Student: What is the starting design, and how does it sit on its target?

Tutor: It is a 66-residue minibinder against the UPF0102 protein RiCNE_12850. All structures and binding effects here are computed, and none is measured.

Student: These are the sequences.

Target: MRKITLGLIAEYIAIIIYKIKFYQILYHRKRYYVGEIDIIALRGKQLVFIEVKARCSDVDDRILSTHQQMRIKRATSMFLSSNPKYQNYQVRFDLIIIKPYSIPIIIENAW

Starting binder: GEREFFSFLVDLATAYLDGDKERAARIIREFLRRNRRDSRSKNQSVRVYYFYAAAFKPVLEDLLDD

In silico complex, binder last:
């Protein structure tokens, strides 16, 4: 039986959305000891580190905990250290919210 | 509307998750074909679908190049 979760489906929806916006998807679920990044995408000289939230209600999901923000920033630092060719690229952190029966909501520069 | 587009996204995401590139390509082609004849409509929802259909063309080409 395949292990399909709501979060994983939402992550692939996010991948599709960024692909149609002409981003190259570099990694999905890039993990480090210090943290994890759901999606890393590239367009031109811009690296985008994307957090995906799948929600079933209209409750405001736009706030990431300070803990999650720090984990993502730490993992981003590790990625940049490991990939020096991107050291001069613009870095952006996005939040994408996937709600059933709705068009996905992207919040650019969410933190 | 949005419900039908969300269902399309779920179907496509599921095909991606399964690694089924042929199914993913079929899903996109059917979406594009179904929405092709509505390009002359004054309905803004139909025009939005045709915009997304054009945006998905590069995604389809990427799937077929593998």
């Amino acid at each position: 039986m395949r292990k399909i979760t709501l979060g994983l489906i939402a992550e692939y929806i996010a991948i599709i959305i960024y692909k149609i916006k002409f981003y190259q998807i570099l990694y999905h679920r890039k993990r480090y000891y210090v943290g994890e990044i759901d999606i890393i995408a590239l367009r031109g000289k811009q690296l985008v580190f994307i957090e995906v939230k799948a929600r079933c209600s209209d409750v405001d999901d736009r706030i990431l905990s300070t803990h999650q923000q720090m984990r993502i920033k730490r993992a981003t630092s590790m990625f940049l250290s490991s990939n020096p060719k991107y050291q001069n690229y613009q870095v952006r952190f996005d939040l994408i919210i996937i709600k059933p029966y709705s068009i996905p909501i992207i919040i650019e520069n969410a933190w | 509307g949005e419900r039908e587009f969300f269902s399309f996204l779920v179907d496509l995401a599921t095909a991606y998750l399964d690694g089924d590139k042929e199914r993913a390509a079929r899903i996109i082609r059917e979406f594009l074909r179904r929405n092709r004849r509505d390009s002359r409509s004054k309905n803004q929802s139909v025009r939005v679908y045709y915009f997304y259909a054009a945006a998905f063309k590069p995604v389809l080409e990427d799937l077929l190049d593998d």

Which parts meet?

Tutor: Binder helix 1 covers a largely hydrophobic surface. Its Glu2, Arg3 and Phe6 meet the target loop spanning Lys99 to Ile103, while its Leu9, Leu12, Ala13, Tyr16 and Leu17 lie mainly along the target helix spanning Leu8 to Ile17. From binder helix 3, Phe56, Pro58 and Val59 cover target Ile16, Lys19, Ile20 and Phe22, and Asp62 forms a salt bridge with target Lys19.

Student: Taking the start as the reference, what does the binder substitution p.Pro58His do?

Tutor: Computed binding goes up, making this candidate the reference. Histidine keeps proline's contact with target Phe22, and binder Ala55 now reaches that ring too. Imidazole may suit an aromatic neighbour, or removing proline may relax helix 3.

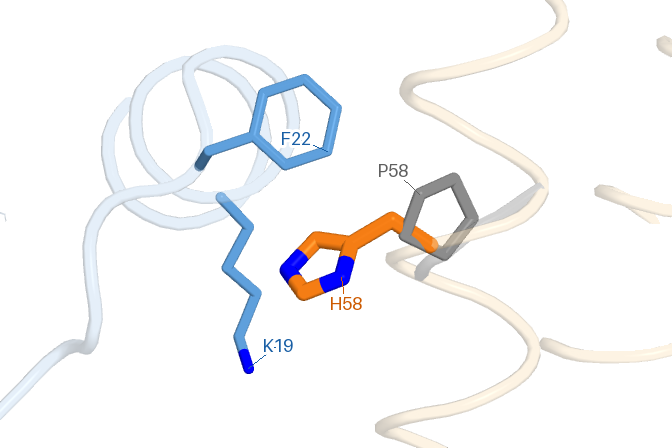
The p.Pro58His site near target Lys19 and Phe22, with the old side chain gray, the new one orange and target residues blue. The close-ups each come from a single predicted structure, whose polar contacts are dashed; only those that persist from model to model count as bonds in the text.

Student: What about p.Phe56Leu, in the same helix?

Tutor: Computed binding holds steady, so Phe56 stays. Both side chains rest against target Ile20, suggesting that this hydrophobic contact needs no aromatic ring.

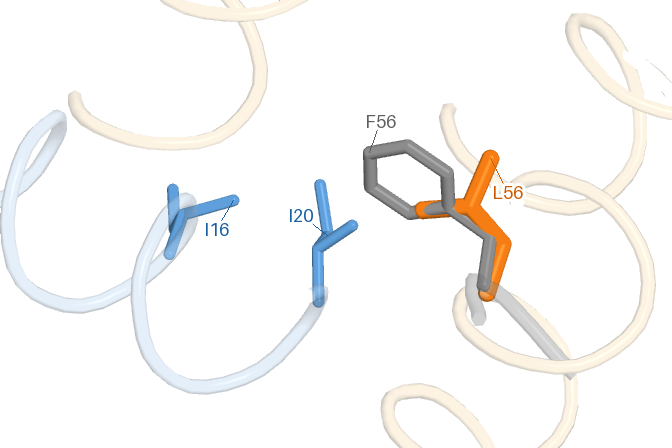
The p.Phe56Leu substitution beside target Ile16 and Ile20.

Student: And p.Val10Ile, in helix 1?

Tutor: Computed binding goes down sharply. Valine only grazes target Ile9 and Ile13, and with isoleucine the binder cannot be placed reliably. The extra carbon may crowd a tight space, though the contacts do not establish that.

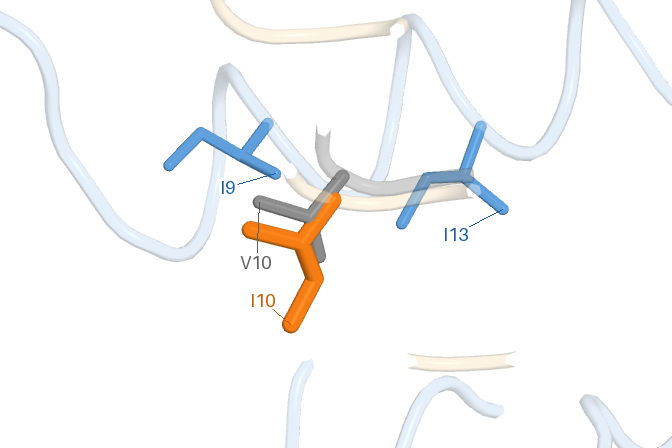
The p.Val10Ile substitution near target Ile9 and Ile13.

Student: How does p.Val59Ala fare?

Tutor: It sends computed binding down. Valine lies against target Lys19 and Ile20, whereas alanine just brushes Lys19. Binder Ala55 and Ala13 also lose contacts, while binder Leu17 gains target Ile9 and binder Tyr49 gains target Ile103. Losing valine's bulk seems to let the binder shift.

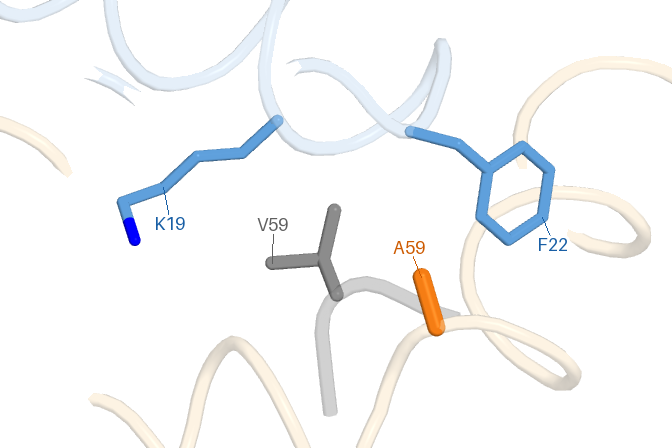
The p.Val59Ala site with target Lys19 and Phe22, the old binder overlaid on the new pose.

Student: What happens with p.Ala55Gly?

Tutor: Computed binding goes up, and Gly55 joins His58 in the reference. Alanine sits against target Ile20 and Phe22, which glycine only skims. Binder Tyr16 gains contact with target Lys19, while binder Asp62 loses its salt bridge to it. Removing the methyl may let the helices settle differently, but the contacts alone do not explain the gain.

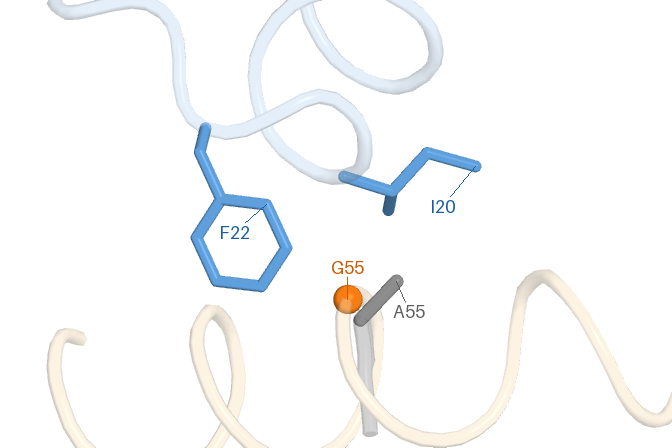
The p.Ala55Gly substitution beside target Ile20 and Phe22.

Student: Back in helix 1, what of p.Leu17Ile?

Tutor: There is little change in computed binding, so Leu17 stays. Isoleucine keeps target Leu8 and Tyr12, trades Ile4 for Ile9, and loses the backbone hydrogen bond to target Arg2. Binder Val10 also gains target Ile9, while binder Ala13 and Tyr16 each lose a contact. The exchanges apparently balance.

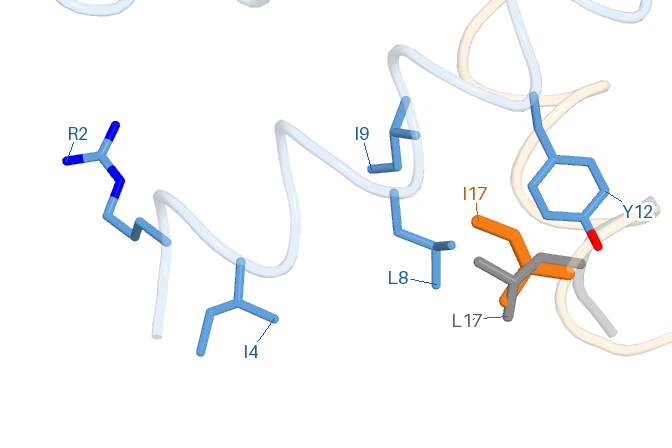
The p.Leu17Ile substitution among target Arg2, Ile4, Leu8, Ile9 and Tyr12.

Student: What does reversing a charge with p.Asp18Lys do?

Tutor: It leaves computed binding about level and is not adopted. Aspartate has no lasting target contact, and lysine only brushes target Ile4, so the position is probably too peripheral for charge to matter.

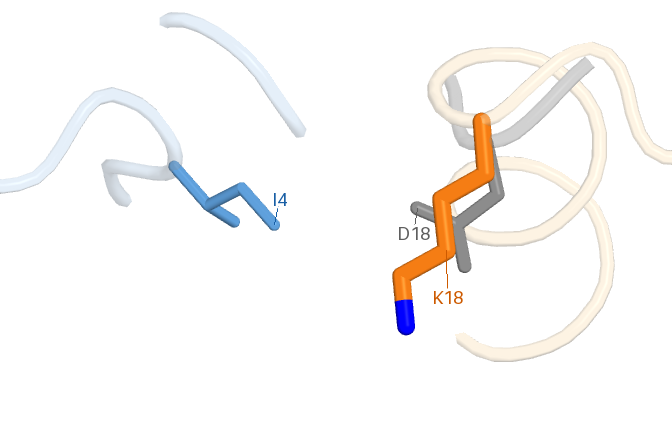
The p.Asp18Lys substitution near target Ile4.

Student: And p.Leu9Glu?

Tutor: Computed binding goes down steeply. Leucine nestles against target Ile13, Ile17 and Pro104, while the glutamate candidate has no dependable pose. Burying a carboxylate among these nonpolar residues would probably cost hydration with nothing in return.

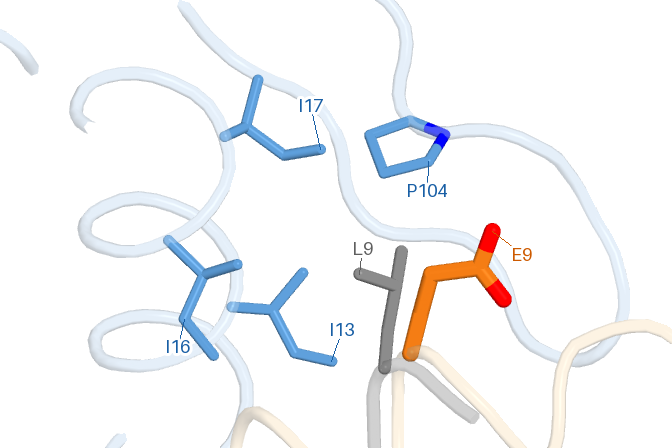
The p.Leu9Glu variant overlaid on the earlier pose, with target Ile13, Ile16, Ile17 and Pro104.

Student: How about p.Phe6Tyr?

Tutor: Computed binding is essentially unchanged, and Phe6 remains. In the reference, phenylalanine contacts target Ile98, Pro100 and Tyr101. Tyrosine gives up Ile98 but keeps the loop contacts, which suggests that the shared ring does most of the work.

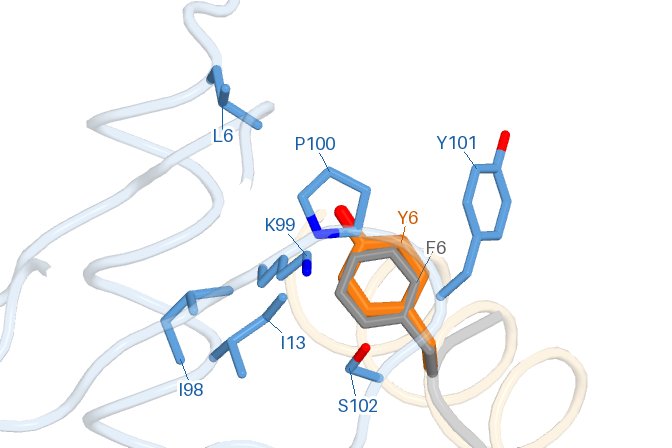
The p.Phe6Tyr substitution with target residues including Ile98, Pro100 and Tyr101.

Student: What does p.Leu17Tyr give?

Tutor: Much the same computed binding, so the reference stands. Tyrosine keeps leucine's contacts with target Ile4, Leu8 and Tyr12 but not the hydrogen bond to Arg2, and binder Ala13 gains target Ile9. This site seems to accept varied hydrophobic shapes.

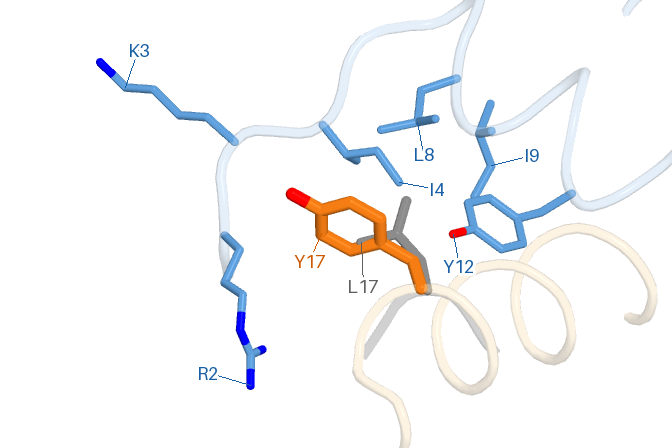
The p.Leu17Tyr substitution with target residues including Ile4, Leu8 and Tyr12.

Student: What about p.Phe6Lys?

Tutor: Down goes computed binding, by a wide margin. The ring that meets target Ile98, Pro100 and Tyr101 is gone, and no trustworthy pose emerges. A flexible, charged chain is probably a poor replacement for a flat face against proline and tyrosine.

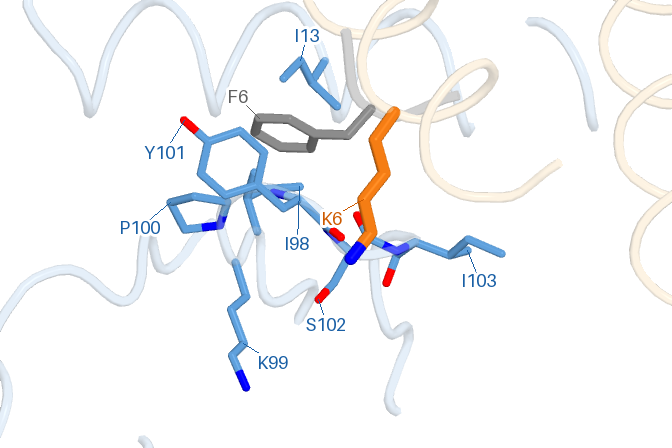
The p.Phe6Lys variant overlaid on the earlier pose, with target residues including Ile98, Pro100 and Tyr101.

Student: And p.Ala54Ser, in helix 3?

Tutor: Computed binding hardly moves, and Ala54 stays. Either residue only skims target Phe22, so the added hydroxyl seems to have little to gain or disturb.

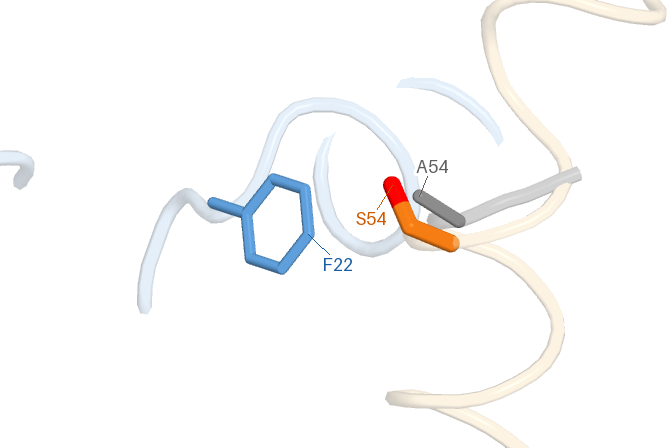
The p.Ala54Ser substitution near target Phe22.

Student: Does p.Arg3Gln change anything?

Tutor: Computed binding stays about even, so arginine is retained. Glutamine leans on target Tyr101 as arginine does, suggesting that this contact does not require a positive charge.

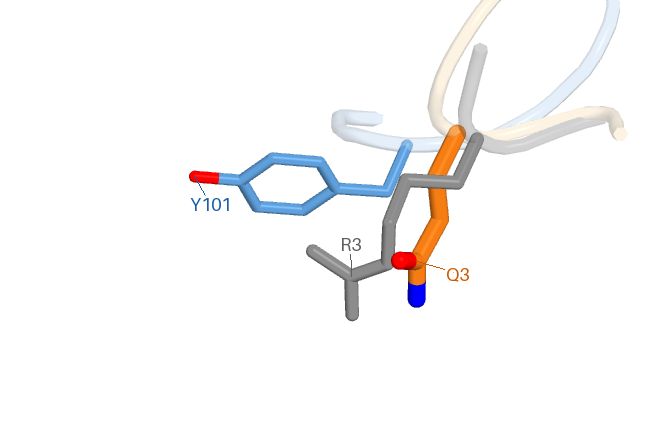
The p.Arg3Gln substitution beside target Tyr101.

Student: How does p.Val59Glu compare with the reference?

Tutor: Computed binding goes down. Valine's contacts with target Lys19 and Ile20 vanish, and glutamate makes no persistent target contact, not even a salt bridge to the lysine. Together with the alanine result, this suggests a need for nonpolar bulk.

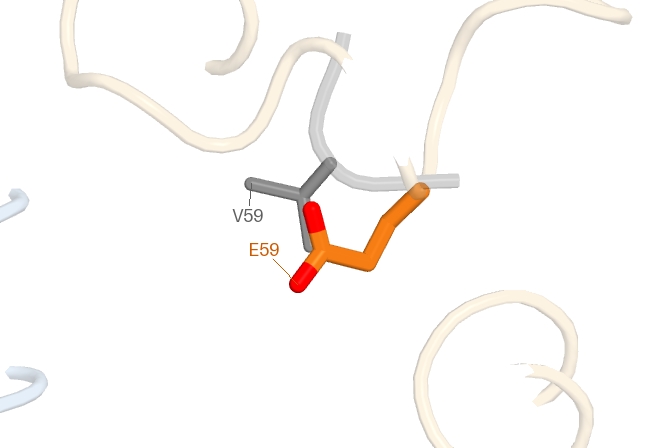
The p.Val59Glu site, with the old binder overlaid on the new pose and no target residue near enough to draw.

Student: What about p.Arg3Lys?

Tutor: The reference stays, with computed binding about equal. Lysine preserves the contact with target Tyr101, so arginine's guanidinium group appears dispensable.

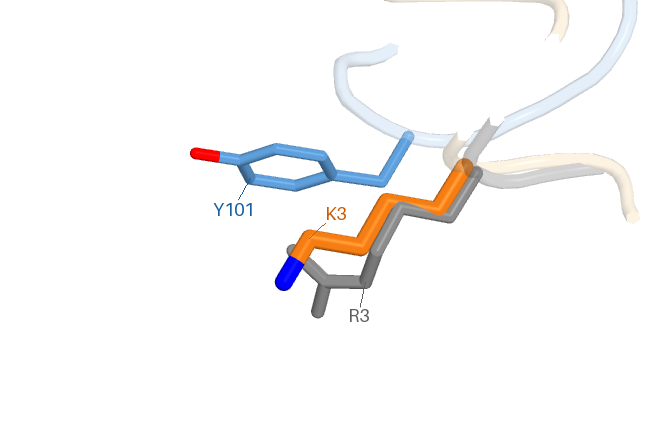
The p.Arg3Lys substitution beside target Tyr101.

Student: And p.Phe6Leu?

Tutor: Computed binding goes down heavily. Where phenylalanine fits against target Ile98, Pro100 and Tyr101, leucine leaves the binder's placement uncertain. With tyrosine tolerated but neither lysine nor leucine, the site seems to need an aromatic ring's size and shape, beyond hydrophobicity alone.

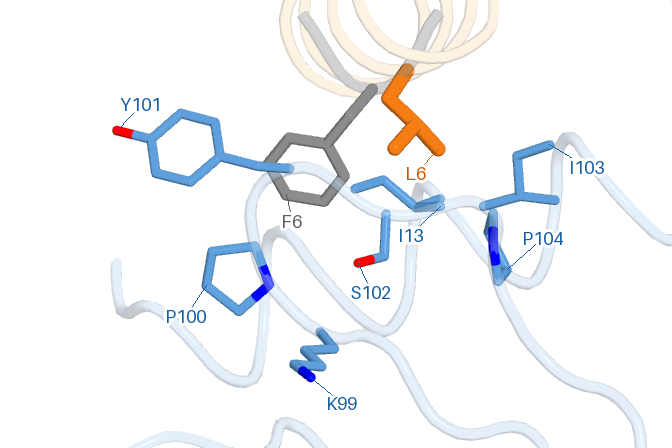
The p.Phe6Leu variant overlaid on the earlier pose, with target residues including Pro100 and Tyr101.

Student: What comes of p.Glu2His?

Tutor: No clear shift in computed binding, so Glu2 stays. Histidine keeps glutamate's contact with target Ile103, although binder Tyr16 loses target Lys19. The negative charge seems unimportant here.

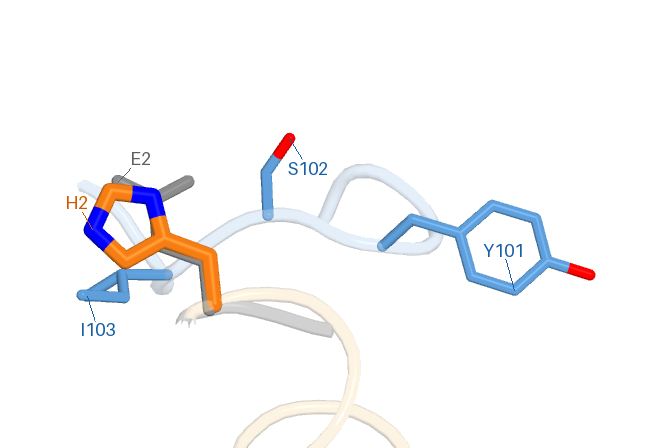
The p.Glu2His substitution near target Tyr101, Ser102 and Ile103.

Student: And p.Arg3Leu?

Tutor: Computed binding is again comparable, and Arg3 remains. Leucine also rests on target Tyr101. Charged, polar and nonpolar residues all manage this, probably through the carbon portions of their side chains.

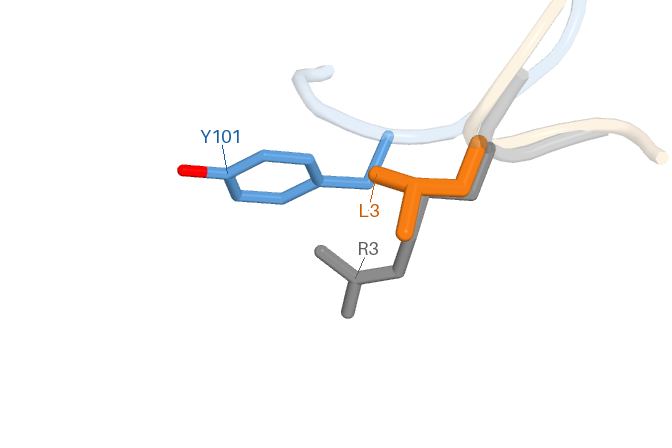
The p.Arg3Leu substitution beside target Tyr101.

Student: Which design is best overall?

Tutor: The one carrying p.Pro58His and p.Ala55Gly. Its computed binding is far above the start's, and its interface is confidently predicted.

Final binder: GEREFFSFLVDLATAYLDGDKERAARIIREFLRRNRRDSRSKNQSVRVYYFYAAGFKHVLEDLLDD

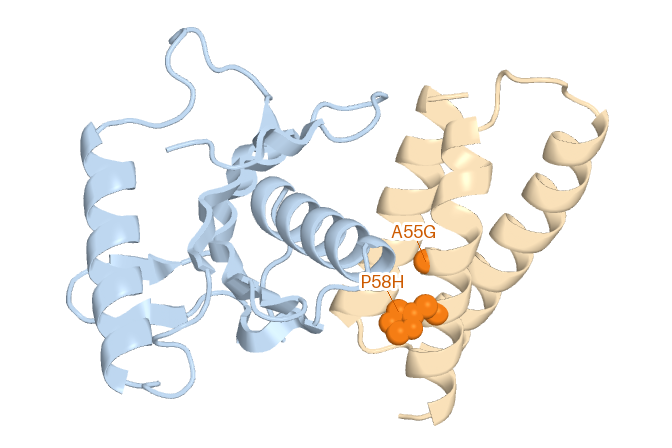
The final complex, with the target pale blue, the binder pale orange and side chains that differ from the start as orange spheres.

Student: So what does this target want from a binder?

Tutor: The predictions favor an aromatic ring at binder position 6, against target Pro100 and Tyr101, and leucine at 9, against target Ile13, Ile17 and Pro104. In helix 3, they favor valine at 59 over target Lys19 and Ile20, histidine at 58 beside target Phe22, and glycine at 55. Binder positions 17 and 56 accept the other hydrophobic residues tried, while 2, 3, 18 and 54 look permissive. The predictions argue against removing the ring at 6, putting glutamate at 9 or 59, shrinking Val59, or enlarging Val10 to isoleucine.